Nanobody edits at the surface of an AlpA family phage regulatory protein

The nanobody (VHH) covered a largely helical surface of its target, an AlpA family phage regulatory protein from Alteromonadales. Leucine, valine and phenylalanine side chains lay there among glutamines and an arginine, and the site extended onto the target's N-terminal loop. All structures and outcomes described here came from computational prediction, and binding was never measured.

Target sequence: MRQQFTPPTPEQRKKILEAAEESERLVRNPEREKITALSRSQSWRLERAGVHPKATRLGYRFTAWLLSDLLWFVSQFQTLPTPSSHRGEHD

Starting nanobody sequence: EVQLVESGGGLVQAGGSLRLFCAASGFTISDYHVAWLRQAPGKRREWVALILSDGDTIYADSVKDRFTISRDNAKNTVSLQMNSLKPEDTAIYFCARLEGSLFDLWGQGTQVTVSS

The predicted pose of the binder on its target:
């Protein structure tokens, strides 16, 4: 069974950034740890397992993550997948 | 028919221990990542522990060194050993299967109540 991180759509990225009052940016590891509460080794193991967003490589010696990917990842672990039953919404 | 069924919840005094079980039917549990999550009254559901298909384990900081997630492939179960329980561990505990980064199968939950 192959498992891969499911990134947010462009519209979901826009909404999650707006809710956080942030613009899209690259996040380096010290801040990633604060956002996700995962150590670097934990994030690497989850990335290989398809659970954590993949790091972005920009030039040499630069590893970072999109803020919207990290916020989306965190939202999946804190609130989803408990579907809302009002208005008949289901995920 | 795939399903997860939790068991082992109950009432325990602070400092005590409980072991929760999550039984899978209709699929092989070792093919998936499986997590324990919990939801306390009035709070959002939060991740507690995760066991990856390869057997690696990851814990939330709030339970590290007190809880142990493990898997028994022969019985097709995942368990959560909970030691040194505190009143703030009181919650409904759920096991859930990950398909990629999304939880696609949930158990019904089992109540754990830790009295002071």
């Amino acid at each position: 069974m192959r498992q891969q991180f499911t990134p947010p759509t462009p519209e979901q990225r826009k909404k999650i950034l707006e809710a956080a009052e942030e613009s899209e940016r690259l996040v380096r590891n010290p801040e990633r740890e604060k956002i996700t509460a995962l150590s670097r080794s934990q994030s690497w193991r989850l990335e290989r397992a398809g659970v954590h967003p993949k790091a972005t490589r920009l030039g040499y010696r630069f590893t970072a993550w999109l803020l919207s990917d990290l916020l989306w990842f965190v939202s999946q672990f804190q609130t989803l997948p408990t579907p809302s039953s009002h208005r008949g919404e289901h995920d | 028919e795939v399903q997860l069924v939790e068991s082992g919840g109950g009432l325990v005094q602070a400092g005590g221990s409980l072991r929760l079980f999550c039984a899978a039917s209709g699929f092989t549990i070792s093919d998936y990542h499986v997590a324990w999550l919990r939801q306390a009254p009035g709070k959002r559901r939060e991740w507690v522990a995760l066991i990856l298909s390869d057997g690696d384990t990851i814990y939330a900081d709030s339970v590290k060194d007190r809880f142990t997630i493990s898997r028994d492939n022969a019985k097709n179960t995942v368990s959560l050993q909970m030691n040194s329980l505190k009143p703030e561990d009181t919650a409904i505990y759920f096991c859930a299967r990950l398909e990629g980064s999304l939880f696609d199968l949930w158990g019904q939950g089992t109540q754990v109540t830790v009295s002071s």

Residues are numbered sequentially along each chain, not by an antibody scheme. The starting design met the target through all three complementarity-determining regions (CDRs) and its framework residue Trp47. In each trial a script edited the best design so far, called the parent, and the variant was compared with it. Edits were carried forward only where stated.

1. I58N replaced a CDR2 isoleucine that rested against target Gln42 and Leu46. Predicted affinity was much lower. The variant had no reliable placement on the target, so its contacts could not be read. Asparagine is close to isoleucine in size but polar, and probably made a poor partner for the target leucine.

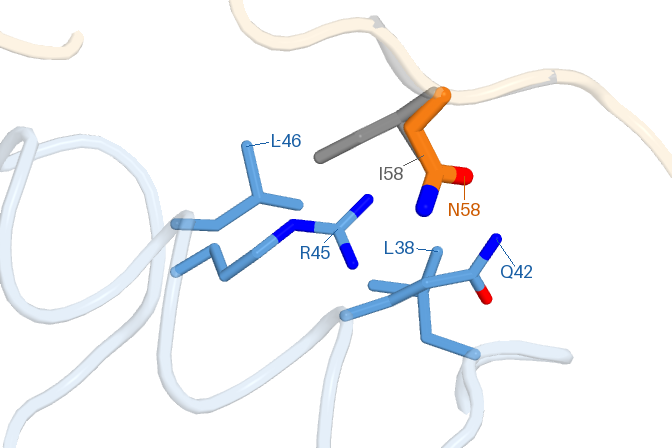
I58N overlaid on the parent's pose, with the old side chain in gray, the new one in orange, and target Leu38, Gln42, Arg45 and Leu46 in blue. Throughout, dashed lines are the polar contacts of just the one model drawn; the text follows the consensus of the predictions, so the two can differ.

2. I58D put a negative charge at the same position, in place of the isoleucine touching target Gln42 and Leu46. The result was a large predicted loss, and the binding mode was again uncertain. Although target Arg45 lay nearby as a possible charge partner, the two trials together suggested that this site favored a nonpolar side chain.

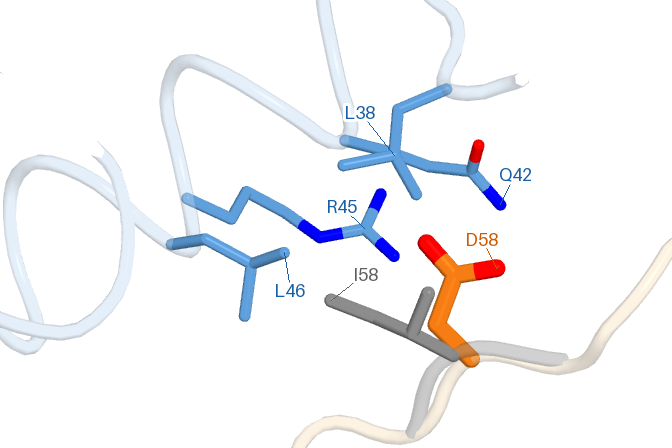
I58D overlaid on the parent's pose, beside target Leu38, Gln42, Arg45 and Leu46.

3. L102F/F103P changed two CDR3 residues: Leu102, which lay against target Thr6 and Gln76, and Phe103, which met target Phe77. The variant scored far below the parent and gave no dependable complex. Proline removed an aromatic ring and restricted the backbone, either of which could have been costly, but its effect was not separable from that of Phe102.

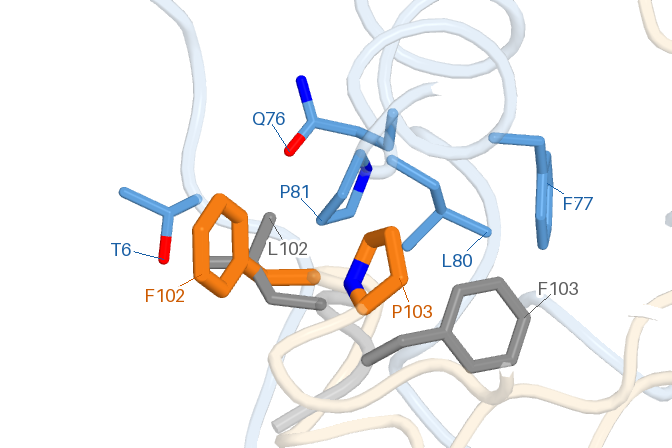
L102F/F103P with target Thr6, Gln76, Phe77, Leu80 and Pro81.

4. L50F/L102R enlarged CDR2 Leu50, which only grazed target Leu46, and replaced Leu102, which contacted target Thr6 and Gln76. Predicted affinity was much higher, and the variant became the parent. Phe50 now packed against target Leu46, whereas Arg102 made only slight contact with target Trp72 and Gln76. The framework also engaged: binder Leu37 met target Phe77, and binder Arg45 formed hydrogen bonds with target Phe77 and Gln78. Binder Ser101 lost its hydrogen bond to the backbone of target Thr6. Fuller packing at target Leu46 and along the framework plausibly contributed, although this trial could not divide the credit between the edits.

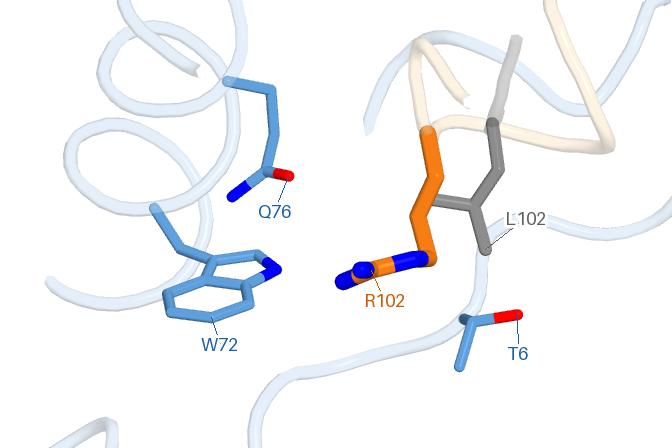
L102R with target Thr6, Trp72 and Gln76.

5. T57S/S101K altered CDR2 Thr57, whose backbone hydrogen-bonded to target Arg45, and CDR3 Ser101, which sat against target Phe5 and Val51. The pair was predicted to impair binding severely. Ser57 kept the backbone bond, but the nanobody shifted, with Lys101 lying against target Gly50 and Val51 and bonding through its backbone to target Gln76. Binder Arg102 gained contacts with target Phe5 and Trp72, while binder Gly100 lost its bond to target Gln3. The long, positive lysine may have forced the shift, though it was not tested alone.

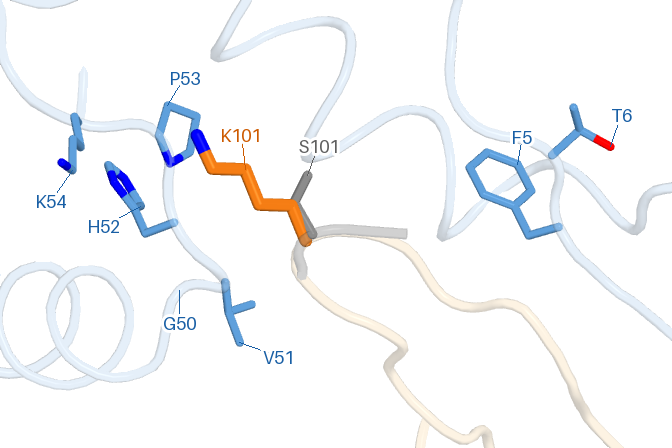
S101K with target Phe5, Thr6 and the stretch from Gly50 to Lys54.

6. L98K/R102Q replaced CDR3 Leu98, which packed against target Val51, and Arg102, which brushed target Trp72 and Gln76. A large predicted loss followed, with no well-defined placement of the nanobody. Setting a charged lysine against a valine was a likely cost, and removing the arginine may have added to it.

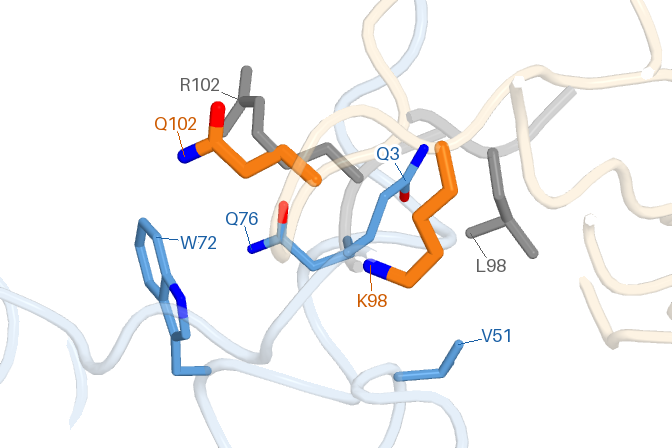
L98K/R102Q with target Gln3, Val51, Trp72 and Gln76.

7. G100D/S101P changed CDR3 Gly100, whose backbone bonded to target Gln3, and Ser101, which touched target Phe5 and Val51. This variant scored far below the parent. Asp100 hydrogen-bonded to target Thr6 instead, and Pro101 lay against target Phe5 and Thr6 with a backbone bond to target Gln76. Binder Arg102 also gained contacts with target Trp72 and Ser75. These contacts did not explain the loss; exchanging a flexible glycine and adding a rigid proline may have strained the loop.

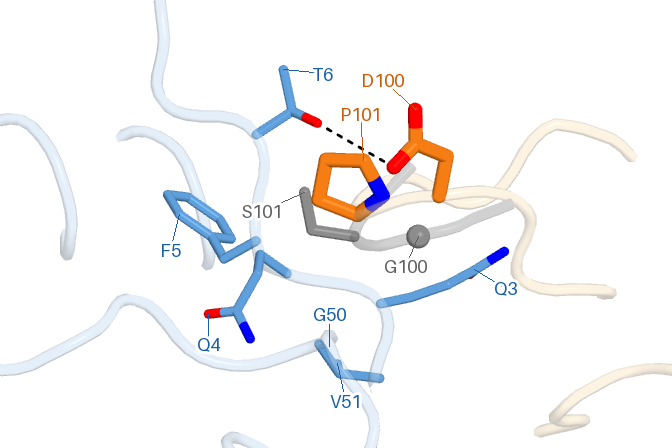
G100D/S101P with target Gln3, Gln4, Phe5, Thr6, Gly50 and Val51.

8. S101D changed only the serine that contacted target Phe5 and Val51. The edit was predicted to improve binding and was carried forward. Asp101 packed against target Phe5 and Thr6, hydrogen-bonded to the Thr6 backbone, and bonded through its own backbone to target Gln76. Binder Arg102 settled onto target Trp72 and Gln76 and bonded to the Trp72 backbone, while binder His33 lost its packing against target Ala49. Similar contacts with target Gln76 and Trp72 had appeared in trials 5 and 7 without a gain. The likelier distinction was therefore the short carboxylate, which can accept a hydrogen bond from a backbone NH as lysine and proline side chains cannot.

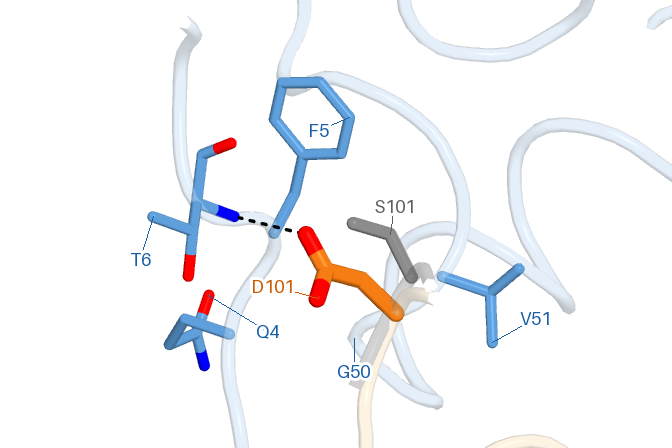
S101D with target Gln4, Phe5, Thr6, Gly50 and Val51.

9. L52M/G100A altered two lightly engaged residues: CDR2 Leu52, which skimmed target Arg45, Leu46 and Ala49, and Gly100, now just within reach of target Gly50 and Val51. Predicted affinity was far lower. Met52 packed against target Leu46, and Ala100 made marginal contact with target Gln3 and Val51, so the contacts offered no clear cause. Both variants lacking Gly100 fared badly, hinting that the loop relied on glycine's backbone freedom, but each carried a second edit.

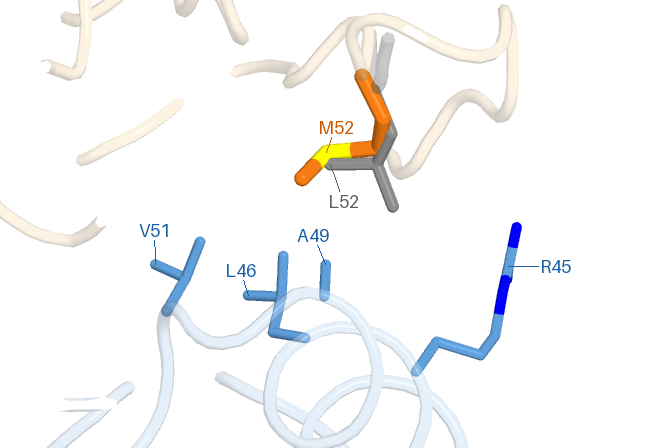
L52M with target Arg45, Leu46, Ala49 and Val51.

10. F50I/L52N replaced Phe50, which pressed on target Leu46, and Leu52, which lightly touched target Arg45, Leu46 and Ala49. The predicted loss was large, and no trustworthy complex emerged. Both edits reduced the nonpolar surface facing target Leu46, which probably left that side chain poorly covered.

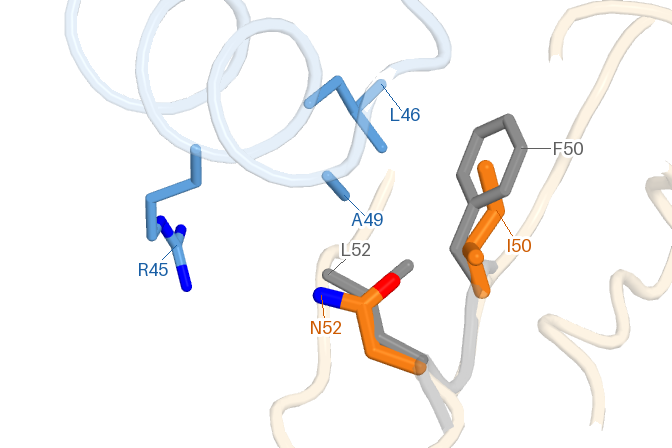
F50I/L52N overlaid on the parent's pose, beside target Arg45, Leu46 and Ala49.

11. F103D substituted aspartate for the CDR3 phenylalanine that lay against target Gln76 and Phe77 and bonded to Gln76 through its backbone. Binding was predicted to be greatly impaired, and the nanobody could not be placed with confidence. This single edit isolated position 103, where a short, charged side chain presumably could not replace the ring's packing against target Phe77.

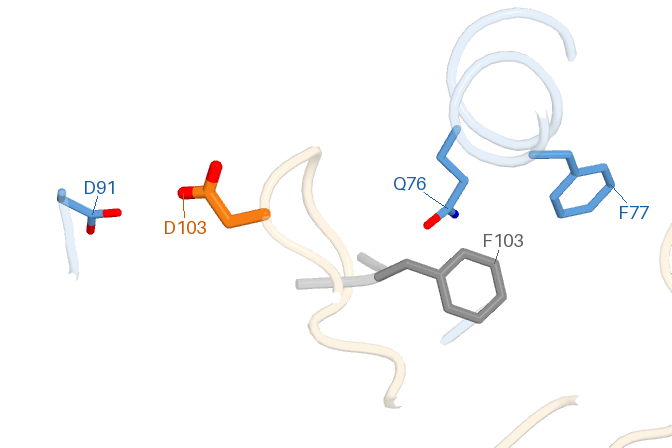
F103D overlaid on the parent's pose, beside target Gln76 and Phe77.

12. R102Y replaced the arginine that packed against target Trp72 and Gln76 and hydrogen-bonded to the Trp72 backbone. The variant scored far below the parent. Tyr102 only grazed target Gln76, and binder Phe103 lost its backbone bond to that residue. New contacts from binder His33, Asp101 and Trp106, to target Ala49, Val51 and Thr79 respectively, did not compensate. A rigid ring apparently could not mimic arginine's flexible stem and hydrogen-donating tip.

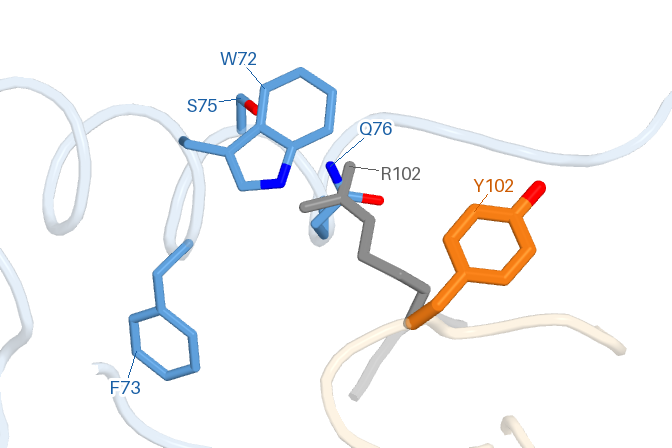
R102Y with target Trp72, Phe73, Ser75 and Gln76.

13. H33Y/R102H changed CDR1 His33, which bonded to the backbone of target Ala49, and Arg102, which engaged target Trp72 and Gln76. Predicted affinity fell sharply, leaving the binding mode unresolved. Tyrosine may have been too bulky beside target Ala49, or histidine too short to reach target Trp72; the trial did not distinguish these.

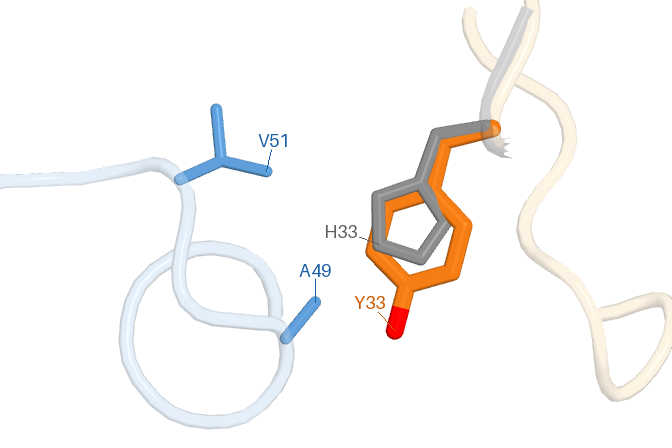
H33Y overlaid on the parent's pose, beside target Ala49 and Val51.

14. D56L replaced the CDR2 aspartate that formed a salt bridge with target Arg45. It produced a large predicted loss. Leu56 still touched that arginine but could not pair with its charge. Binder Thr57 lost its backbone bond to the same arginine, binder Ile58 no longer packed against it, and binder His33 lost its bond to target Ala49. Binder Asp101 gained contact with target Val51. The salt bridge probably both attracted target Arg45 and held it in position for the neighboring CDR2 residues.

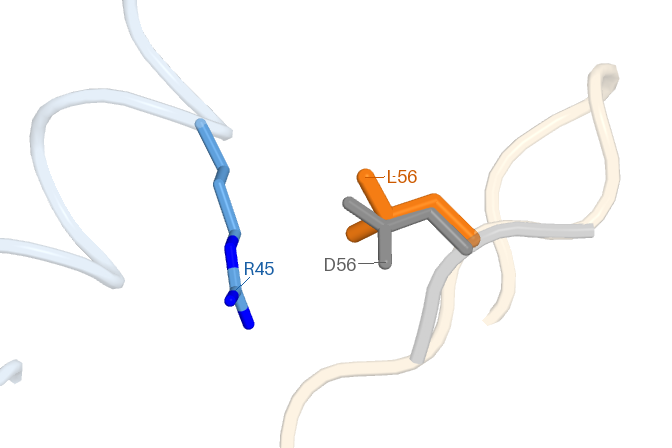
D56L with target Arg45.

15. F50L/R102Y returned Phe50, which covered target Leu46, to leucine and put tyrosine in place of the arginine contacting target Trp72 and Gln76. The variant scored far below the parent and had no reliable pose. R102Y alone had also lost heavily but still gave a defined complex, so the comparison suggested that Phe50 helped to seat the nanobody.

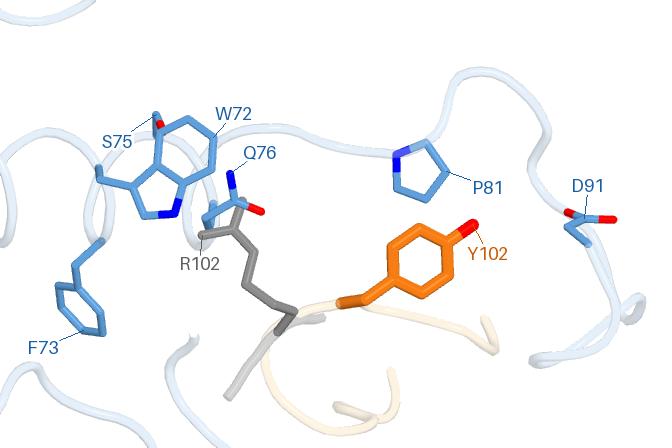
R102Y with target Trp72, Phe73, Ser75, Gln76, Pro81 and Asp91.

16. R102L restored the starting leucine in place of the arginine lying against target Trp72 and Gln76. Predicted affinity was lower, though by less than with tyrosine. Leu102 made no persistent target contact, binder Asp101 and Phe103 lost their backbone bonds to target Gln76, and binder Arg45 stopped packing against target Phe77. Binder His33, Glu99 and Asp101 gained contacts with target Ala49, Arg2 and Gly50 respectively. The reversal showed that Arg102 contributed in its own right in this parent, probably by holding CDR3 against the target helix.

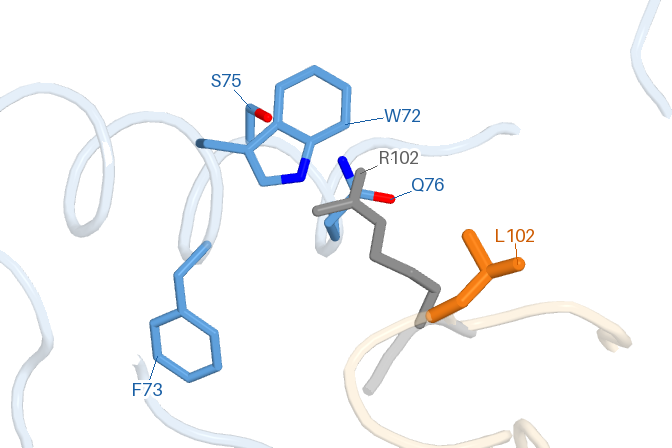
R102L with target Trp72, Phe73, Ser75 and Gln76.

17. H33D/L98H replaced His33, which bonded to the backbone of target Ala49, and Leu98, which rested on target Val51. The pair was predicted to impair binding greatly, and no dependable complex was obtained. A charged aspartate cannot donate a hydrogen bond to a backbone carbonyl, and histidine is a more polar partner for valine than leucine is. Either change, or both, could have caused the loss.

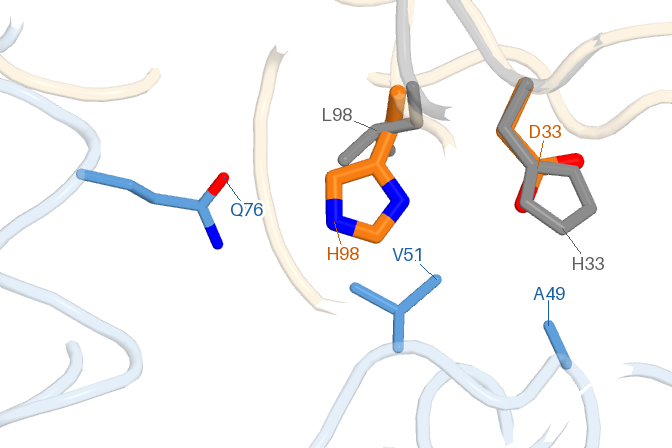
H33D/L98H overlaid on the parent's pose, beside target Ala49, Val51 and Gln76.

The best design was the variant from trial 8, carrying L50F/S101D/L102R. Its predicted affinity was much higher than that of the starting nanobody, and its interface was modelled with confidence.

Final nanobody sequence: EVQLVESGGGLVQAGGSLRLFCAASGFTISDYHVAWLRQAPGKRREWVAFILSDGDTIYADSVKDRFTISRDNAKNTVSLQMNSLKPEDTAIYFCARLEGDRFDLWGQGTQVTVSS

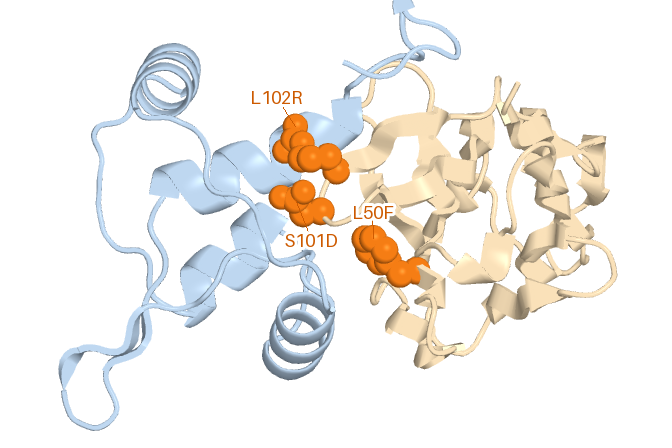
The final complex, with the target in pale blue, the nanobody in pale orange, and the side chains changed by L50F/S101D/L102R as orange spheres.

The predictions favored a binder that covered the target's exposed hydrophobic residues with nonpolar side chains. In CDR2, aromatic Phe50 and aliphatic Ile58 shared target Leu46. In CDR3, Leu98 met target Val51 and Phe103 met target Phe77. Framework residues Leu37, Arg45, Trp47 and Trp106 also gathered around target Phe77, although none of them was edited.

Around this packing, the predictions favored specific polar partners: acidic Asp56 for target Arg45, the short acceptor Asp101 for the backbone of target Thr6, and the long donor Arg102 for the backbone of target Trp72. Binder His33 supplied a further bond to the backbone of target Ala49.

Single edits argued against asparagine or aspartate at binder position 58, aspartate at 103, leucine at 56, and tyrosine or leucine at 102. With less certainty, paired edits argued against polar residues at 98, lysine or proline at 101, proline at 103, smaller side chains at 50, and replacement of His33, Leu52 or Gly100. Several variants gained contacts yet scored below their parent, so added contact alone was a poor guide to predicted affinity.